A minibinder against an ELMO domain-containing protein

We begin with an 84-residue helical minibinder that lays its second and third helices across a largely helical patch of its target, an ELMO domain-containing protein from Mesangiospermae.

Here is the target: MFDGFYFRRGGGFISLENLLFFARTYPKAFQDLLQKREGDRALWEYPFAVAGVNITFMLIQMLDLEAVKPRTMSGAVFCKLLSENEMAFDILYCITFKLMDQQWLSMHASYMDFNAVMKSTRRQLERELLLEDITRLEDMPSYSLLS

And here is the starting design: GIREVIERLRARVEELLREMQEIVDAAEPGSPSWFVAKSFLKVAEDLAEVFIGMMGDDLEDKERMYRVLVKLLETILEQLREQQ

Predicted starting complex, target first:
Amino acid sequence: MFDGFYFRRGGGFISLENLLFFARTYPKAFQDLLQKREGDRALWEYPFAVAGVNITFMLIQMLDLEAVKPRTMSGAVFCKLLSENEMAFDILYCITFKLMDQQWLSMHASYMDFNAVMKSTRRQLERELLLEDITRLEDMPSYSLLS
Amino acid sequence: GIREVIERLRARVEELLREMQEIVDAAEPGSPSWFVAKSFLKVAEDLAEVFIGMMGDDLEDKERMYRVLVKLLETILEQLREQQ
């Protein structure tokens, strides 16, 4: 059980923990995010750290994690996943970052498109969480992006 | 005290970024390894800037955030060295 007060106060710390888990647990997927382009074009893409923080906040909001109990279907599915895997939030974070990166590239996004990419990413995550037979995070189609 | 610990952690962040810069400087400009090193350094600089800027005035929270940031940057540097 996460304390709702702790979530509100600790958003930056949660994001750092999410990123450290990502770097250590899925090192190839993490490194792919760091070196997906050669040259100075990396200066024009989404700011990595800002994206990382925004993903944490988007997931907390999407899953309604500050509430005592889930008020949405996707929140309810996630609570079940969390009850069976204490790393569920961190794993979902990794999936989300990879999905957002894929969406960024497929949409040919520029810096001005950041909110649109995040919105598209959220919609895809919600669709995947509500698929039949999601019983673990590995069942989400986007989980394959971590390999 | 805790202020001295925080200053040592800040210095460690700067040291890690300098080590990454040295890898960039040692690589042949325009080579694949040079582009990889520049990309890793840019991400590391962004992480340091953003998360240090999010730190509040509570010294215990600041110390905890700095420690995780240092671990993350150390992990990134280790992976960069592996790529070279």

Binder F51, M65, V68, L69 and L72 gather around the target's F13, L16, L19 and L20. Alongside, binder F40, V43, L47 and I76 cover target F30, L34 and F48. Every structure and every effect on binding I describe comes from computation, not experiment. Mutations are always in the binder, and each mutant is compared with the best so far, the working design.

Mutant 1. Changing F to K at position 51 and V to E at 68 appears to impair predicted binding severely. Binder F51 and V68 both rest on target L16 and its neighbours, so the likely cost is burying charges on a greasy surface. The mutant finds no reliable placement, and we keep the starting design.

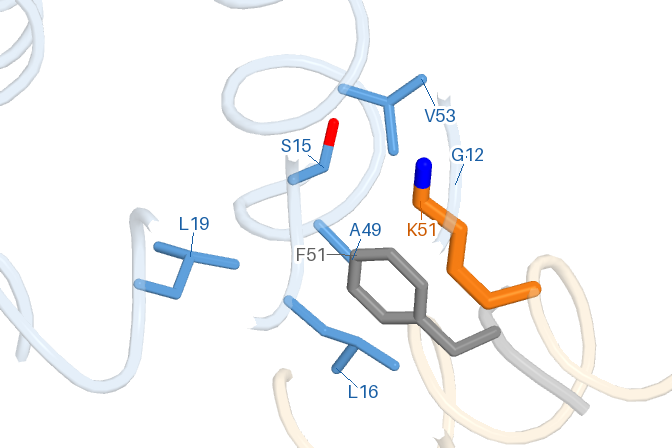
F to K at 51 laid onto the earlier pose, with the old side chain gray, the new one orange, and target residues including L16, L19 and V53 blue. These views use one predicted model apiece and draw its polar contacts as dashes; the description keeps to bonds found in a majority of the models.

Mutant 2. I'd call D to N at position 46, with K to Q at 71, a predicted winner. Where D46 only grazes the target, N46 hydrogen-bonds to the backbone of target F48 and A49. Q71 still lies against target L20 and adds a hydrogen bond to target R24, plausibly a better neighbour for an amide than for a positive lysine. Either change may be responsible, and both enter the working design.

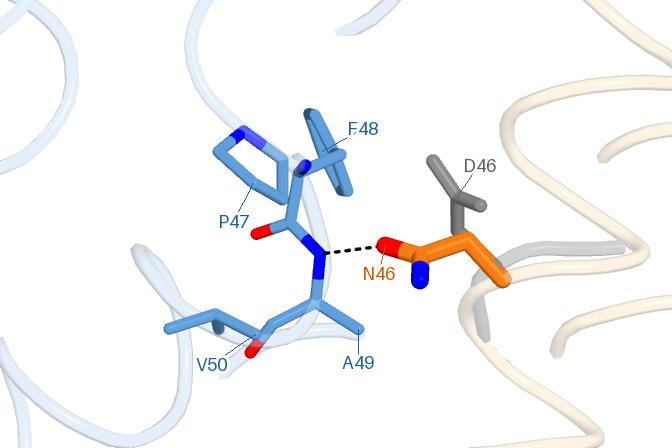
D to N at 46, beside target P47, F48 and A49.

Mutant 3. In the modelled complex, V to I at position 50, M to L at 54, V to P at 68 and T to E at 75 sharply reduce affinity. No convincing pose emerges. I suspect the proline, which can disrupt helix 3 just where it meets target F13 and L16, but it isn't tested alone.

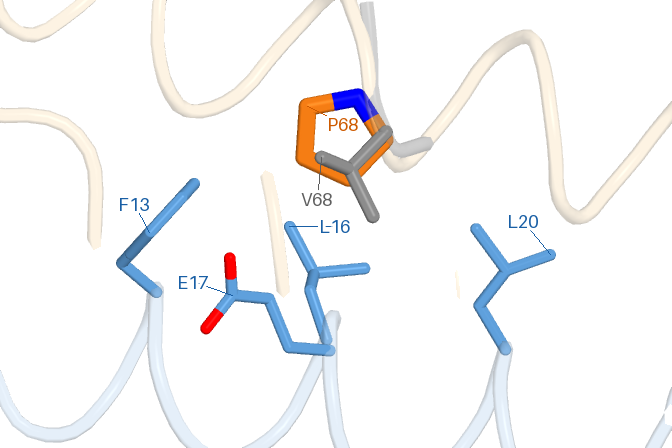
V to P at 68 laid onto the earlier pose, with target F13, L16, E17 and L20.

Mutant 4. With F to K at position 35, L to K at 72 and T to N at 75, this mutant falls far below the working design in predicted binding. Its placement is uncertain. Binder L72 normally sits on target L19 and L20, and binder T75 on target A23, nonpolar partners that probably cannot compensate a lysine or asparagine for lost water.

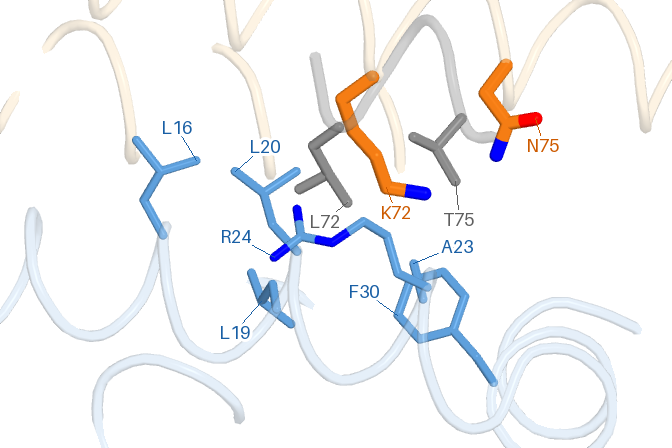
L to K at 72 and T to N at 75, near target L19, L20 and A23.

Mutant 5. The binder with F to A at position 40, V to F at 50 and I to L at 76 is predicted to bind much less tightly. Alanine gives up the ring's contacts with target Q31, L34 and Q35, and L76 also loses target L34. Binder F50 reaches target V50 and V53, but binder M54 and M65 each shed some packing. Uncovering target L34 and crowding at position 50 could both contribute.

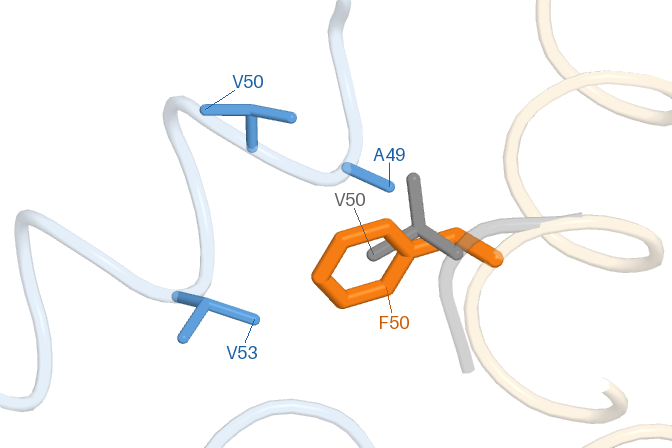
V to F at 50, against target A49, V50 and V53.

Mutant 6. Introducing V to M at position 43 and L to Y at 69 greatly decreases computed affinity. The valine fits against target L34 and F48, the leucine against target L16. Larger replacements may simply lack room, though there is no trustworthy pose to confirm it.

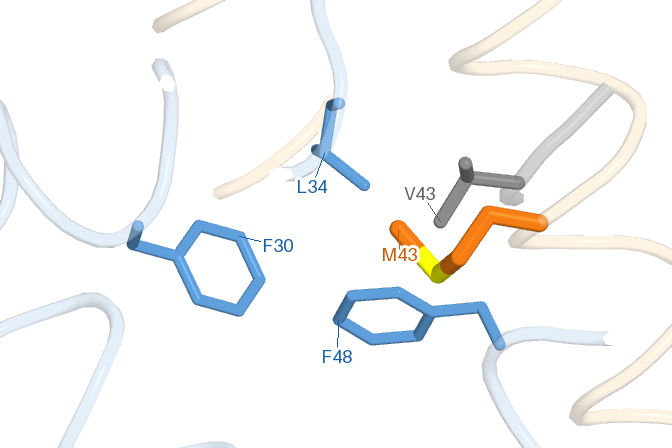
V to M at 43, with target F30, L34 and F48.

Mutant 7. Changing V to T at position 5, I to V at 23, D to E at 61 and Q to N at 83 appears to improve predicted binding. Positions 5 and 23 make no lasting target contact, and E61 merely brushes target R9 and G10. N83 keeps the glutamine's hydrogen bond to target Q31 but loses its bond to target Q35. The contacts don't explain the gain; all four mutations carry forward.

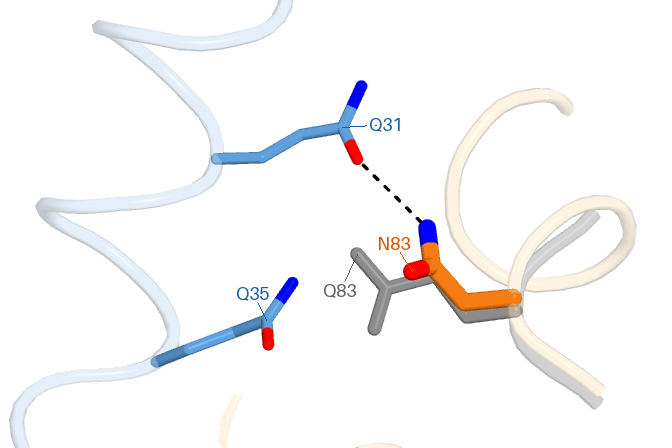
Q to N at 83, beside target Q31 and Q35.

Mutant 8. Take F to E at position 35, V to A at 43, N to D at 46 and E to D at 61: I'd call that a heavy predicted loser. The binder docks differently. A43 now meets target L16, while D46 and D61 form salt bridges with target R24 and R37, respectively. Trimming the valine may loosen the hold on target L34 and F48, and new salt bridges evidently don't guarantee a better interface.

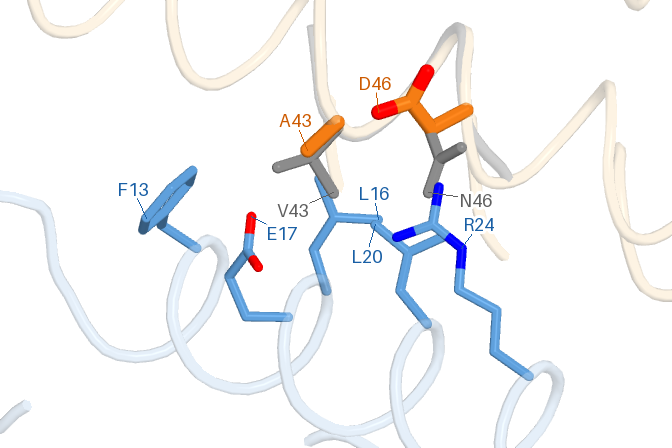
N to D at 46 and V to A at 43, with the old binder laid onto the new pose near target L16, L20 and R24.

Mutant 9. For the modelled complex, F to H at position 35, V to Q at 36 and N to E at 46 together enhance affinity. E46 retains the hydrogen bonds to the backbone of target F48 and A49, and its longer side chain also rests on target P47 and A49. Q36 settles against target Q35, which valine hardly reaches, while H35 stays off the target. Binder I76 also picks up target L34. Fuller packing may explain the gain, and this becomes the working design.

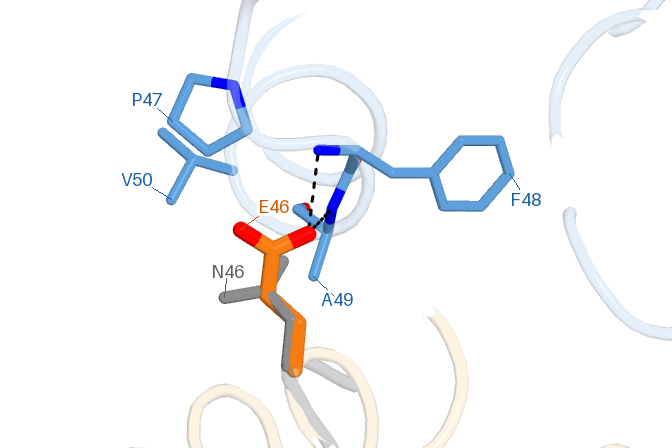
N to E at 46, with target P47, F48 and A49.

Mutant 10. The pair E to I at position 46 and V to M at 50 roughly matches the working design in predicted binding. Isoleucine cannot make glutamate's hydrogen bonds, but methionine extends from target A49 to target V50 and V53. Loss and gain may cancel, and neither mutation is kept.

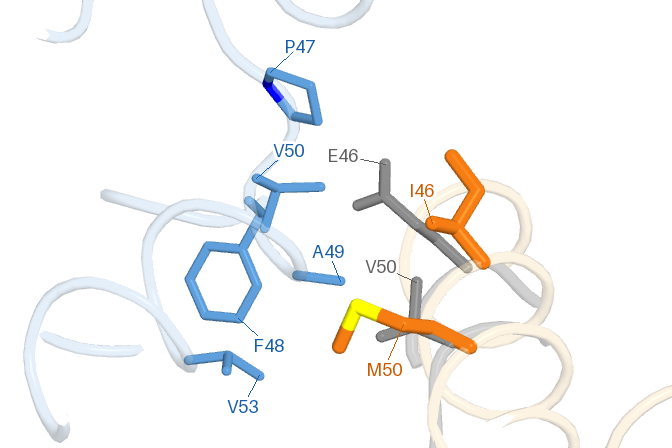
V to M at 50 and E to I at 46, near target F48, A49 and V53.

Mutant 11. With G to P at position 53, Q to E at 71 and N to S at 83, the binder is expected to bind about as tightly. E71 turns the hydrogen bond with target R24 into a salt bridge, S83 lets go of target Q31, and binder position 53 stays out of contact. The working design stands.

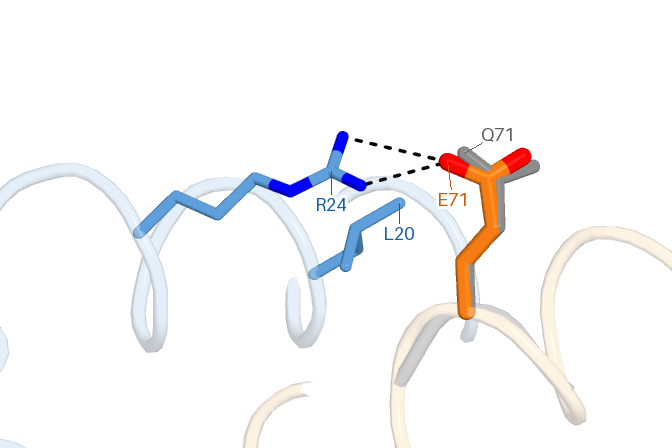
Q to E at 71, beside target L20 and R24.

Mutant 12. Introducing S to T at position 39, F to Y at 40, I to F at 76 and N to R at 83 leaves computed affinity essentially unchanged. T39 gains packing against target L34 and K36, though binder L47 loses target F48. R83 still hydrogen-bonds to target Q31. Unlike in mutant 5, positions 40 and 76 keep target L34 covered, which may be why the set is tolerated.

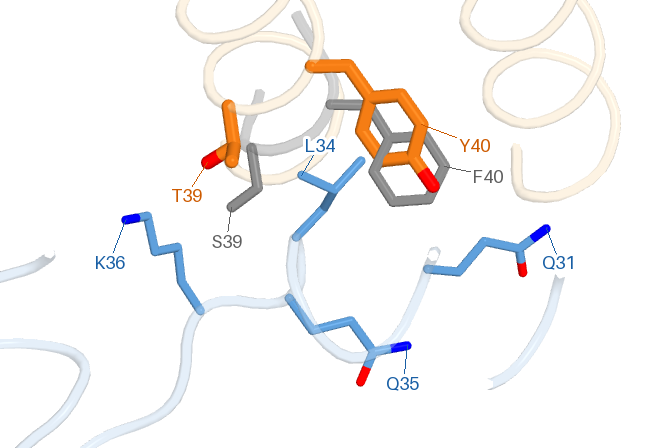
F to Y at 40 and S to T at 39, with target Q31, L34, Q35 and K36.

Mutant 13. Changing A to R at position 11, E to S at 46 and Q to K at 71 appears to have no real effect on predicted binding. R11 makes no stable target contact, serine drops the bonds to the target backbone, and lysine drops the bond to target R24. The contacts don't tell us why this costs so little.

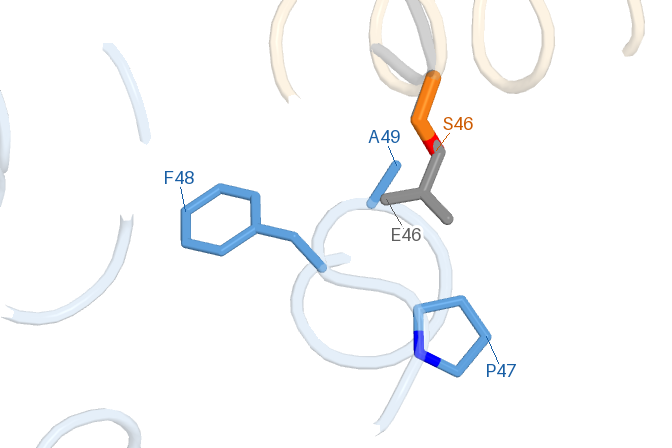
E to S at 46, near target P47, F48 and A49.

Mutant 14. I'd call H to E at position 35, F to Y at 40 and Q to K at 71 neutral for predicted binding. Tyrosine adds hydrogen bonds to target Q31 and Q35, while binder Q79 loses its bond to target Q31 and K71 makes none to target R24. It looks like an even trade.

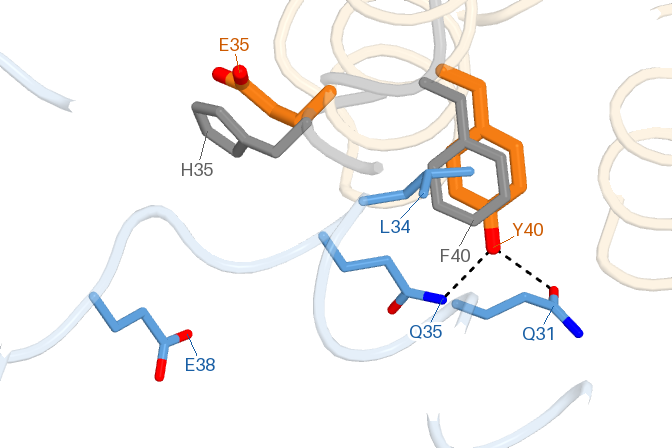
F to Y at 40 and H to E at 35, with target Q31, L34, Q35 and E38.

Mutant 15. In the modelled complex, M to V at position 54 with E to Y at 61 is affinity-neutral. The shorter valine no longer reaches target G12 and V53, but tyrosine lies on target F13 and hydrogen-bonds to its backbone, perhaps making up the difference.

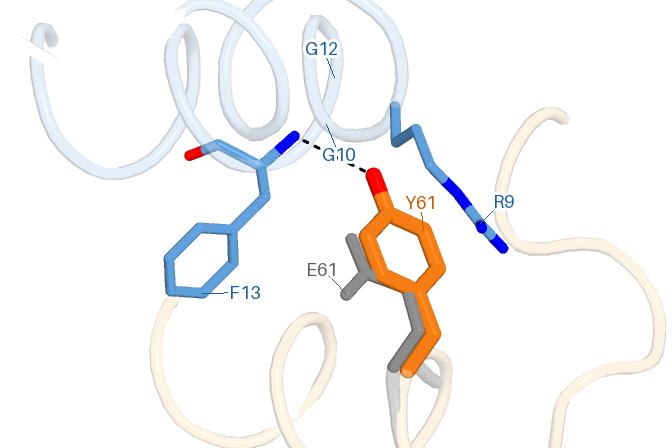
E to Y at 61, beside target R9, G10, G12 and F13.

Mutant 16. The set M to I at position 20, Q to L at 36, E to H at 46 and N to S at 83 badly underperforms the working design in predicted binding. L36 still touches target Q35, S83 releases target Q31, and H46 meets target A49 without the backbone hydrogen bonds. Yet mutants 10, 11 and 13 tolerate such losses separately. Their combination, the histidine ring or the leucine might matter; the contacts don't settle it.

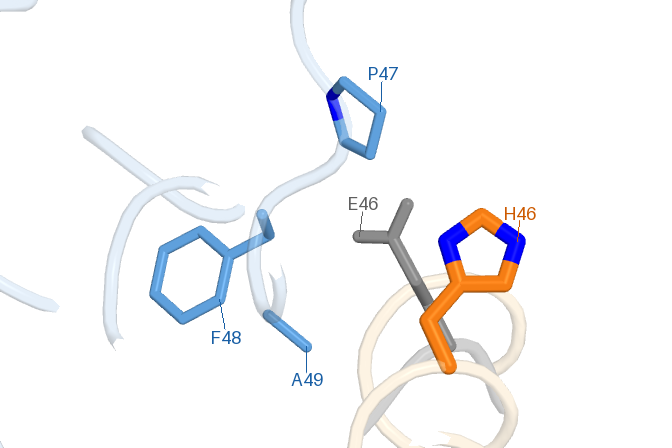
E to H at 46, against target P47, F48 and A49.

Mutant 17. The binder with W to Y at position 34, H to E at 35, E to D at 46 and Q to K at 71 is predicted to bind about as tightly as the working design. Y34 and E35 stay off the target, and K71 again loses target R24. Aspartate here preserves the hydrogen bonds to the backbone of target F48 and A49. It lacks them in the starting design, so its surroundings seem to matter.

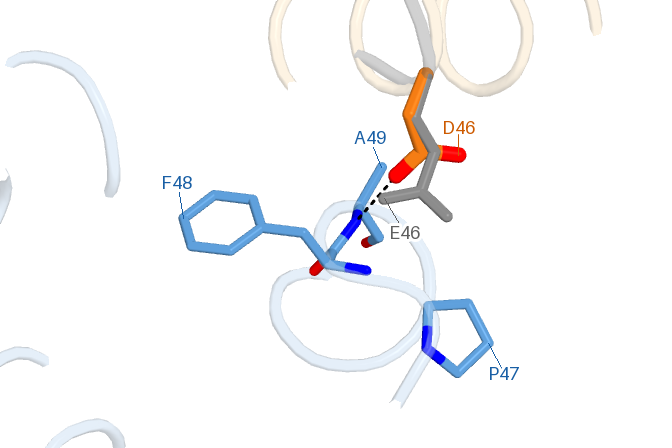
E to D at 46, with target P47, F48 and A49.

Mutant 18. Introducing K to H at position 42, R to H at 64, L to M at 72 and T to K at 75 steeply decreases computed affinity. The binder shifts: position 64 leaves target F13, position 72 leaves target L19 and L20, and K75 forms a salt bridge with target E17. A long, charged residue may not fit against target A23, although the other mutations could share the blame.

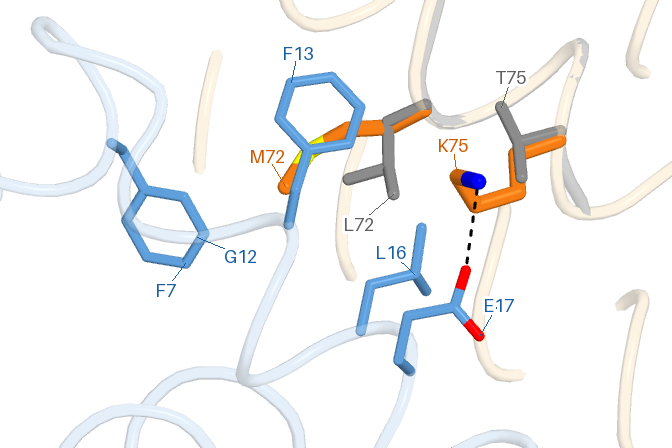
L to M at 72 and T to K at 75, with the old binder laid onto the new pose near target F13, L16 and E17.

The best design, then, is mutant 9, which builds on mutants 2 and 7 and is predicted to bind far better than the start. It carries T5, V23, H35, Q36, E46, E61, Q71 and N83.

Here is its sequence: GIRETIERLRARVEELLREMQEVVDAAEPGSPSWHQAKSFLKVAEELAEVFIGMMGDDLEEKERMYRVLVQLLETILEQLRENQ

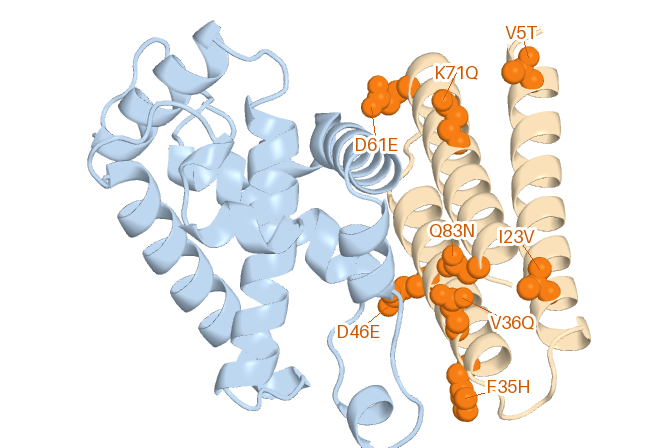
The whole final complex, with the target pale blue, the binder pale orange, and side chains that differ from the start as orange spheres.

So what does this target want? The predictions favor a close-fitting hydrophobic core: binder F51, M65, V68, L69 and L72 on the target helix bearing F13, L16, L19 and L20. They also favor an aromatic ring at binder position 40 and nonpolar side chains at 43, 47 and 76, covering target L34 and F48.

At the rim they favor polar residues: binder E46 at the backbone of target F48 and A49, binder Q36 on target Q35, binder Q71 beside target R24, and binder Q79 and N83 at target Q31. Positions 46, 71 and 83 accept several alternatives, so none of their hydrogen bonds looks indispensable alone.

Because the mutations come in groups, the warnings are inferences: avoid charges in the core, proline in the middle of helix 3's binding face, resizing binder V43, and larger polar or charged replacements for binder T75.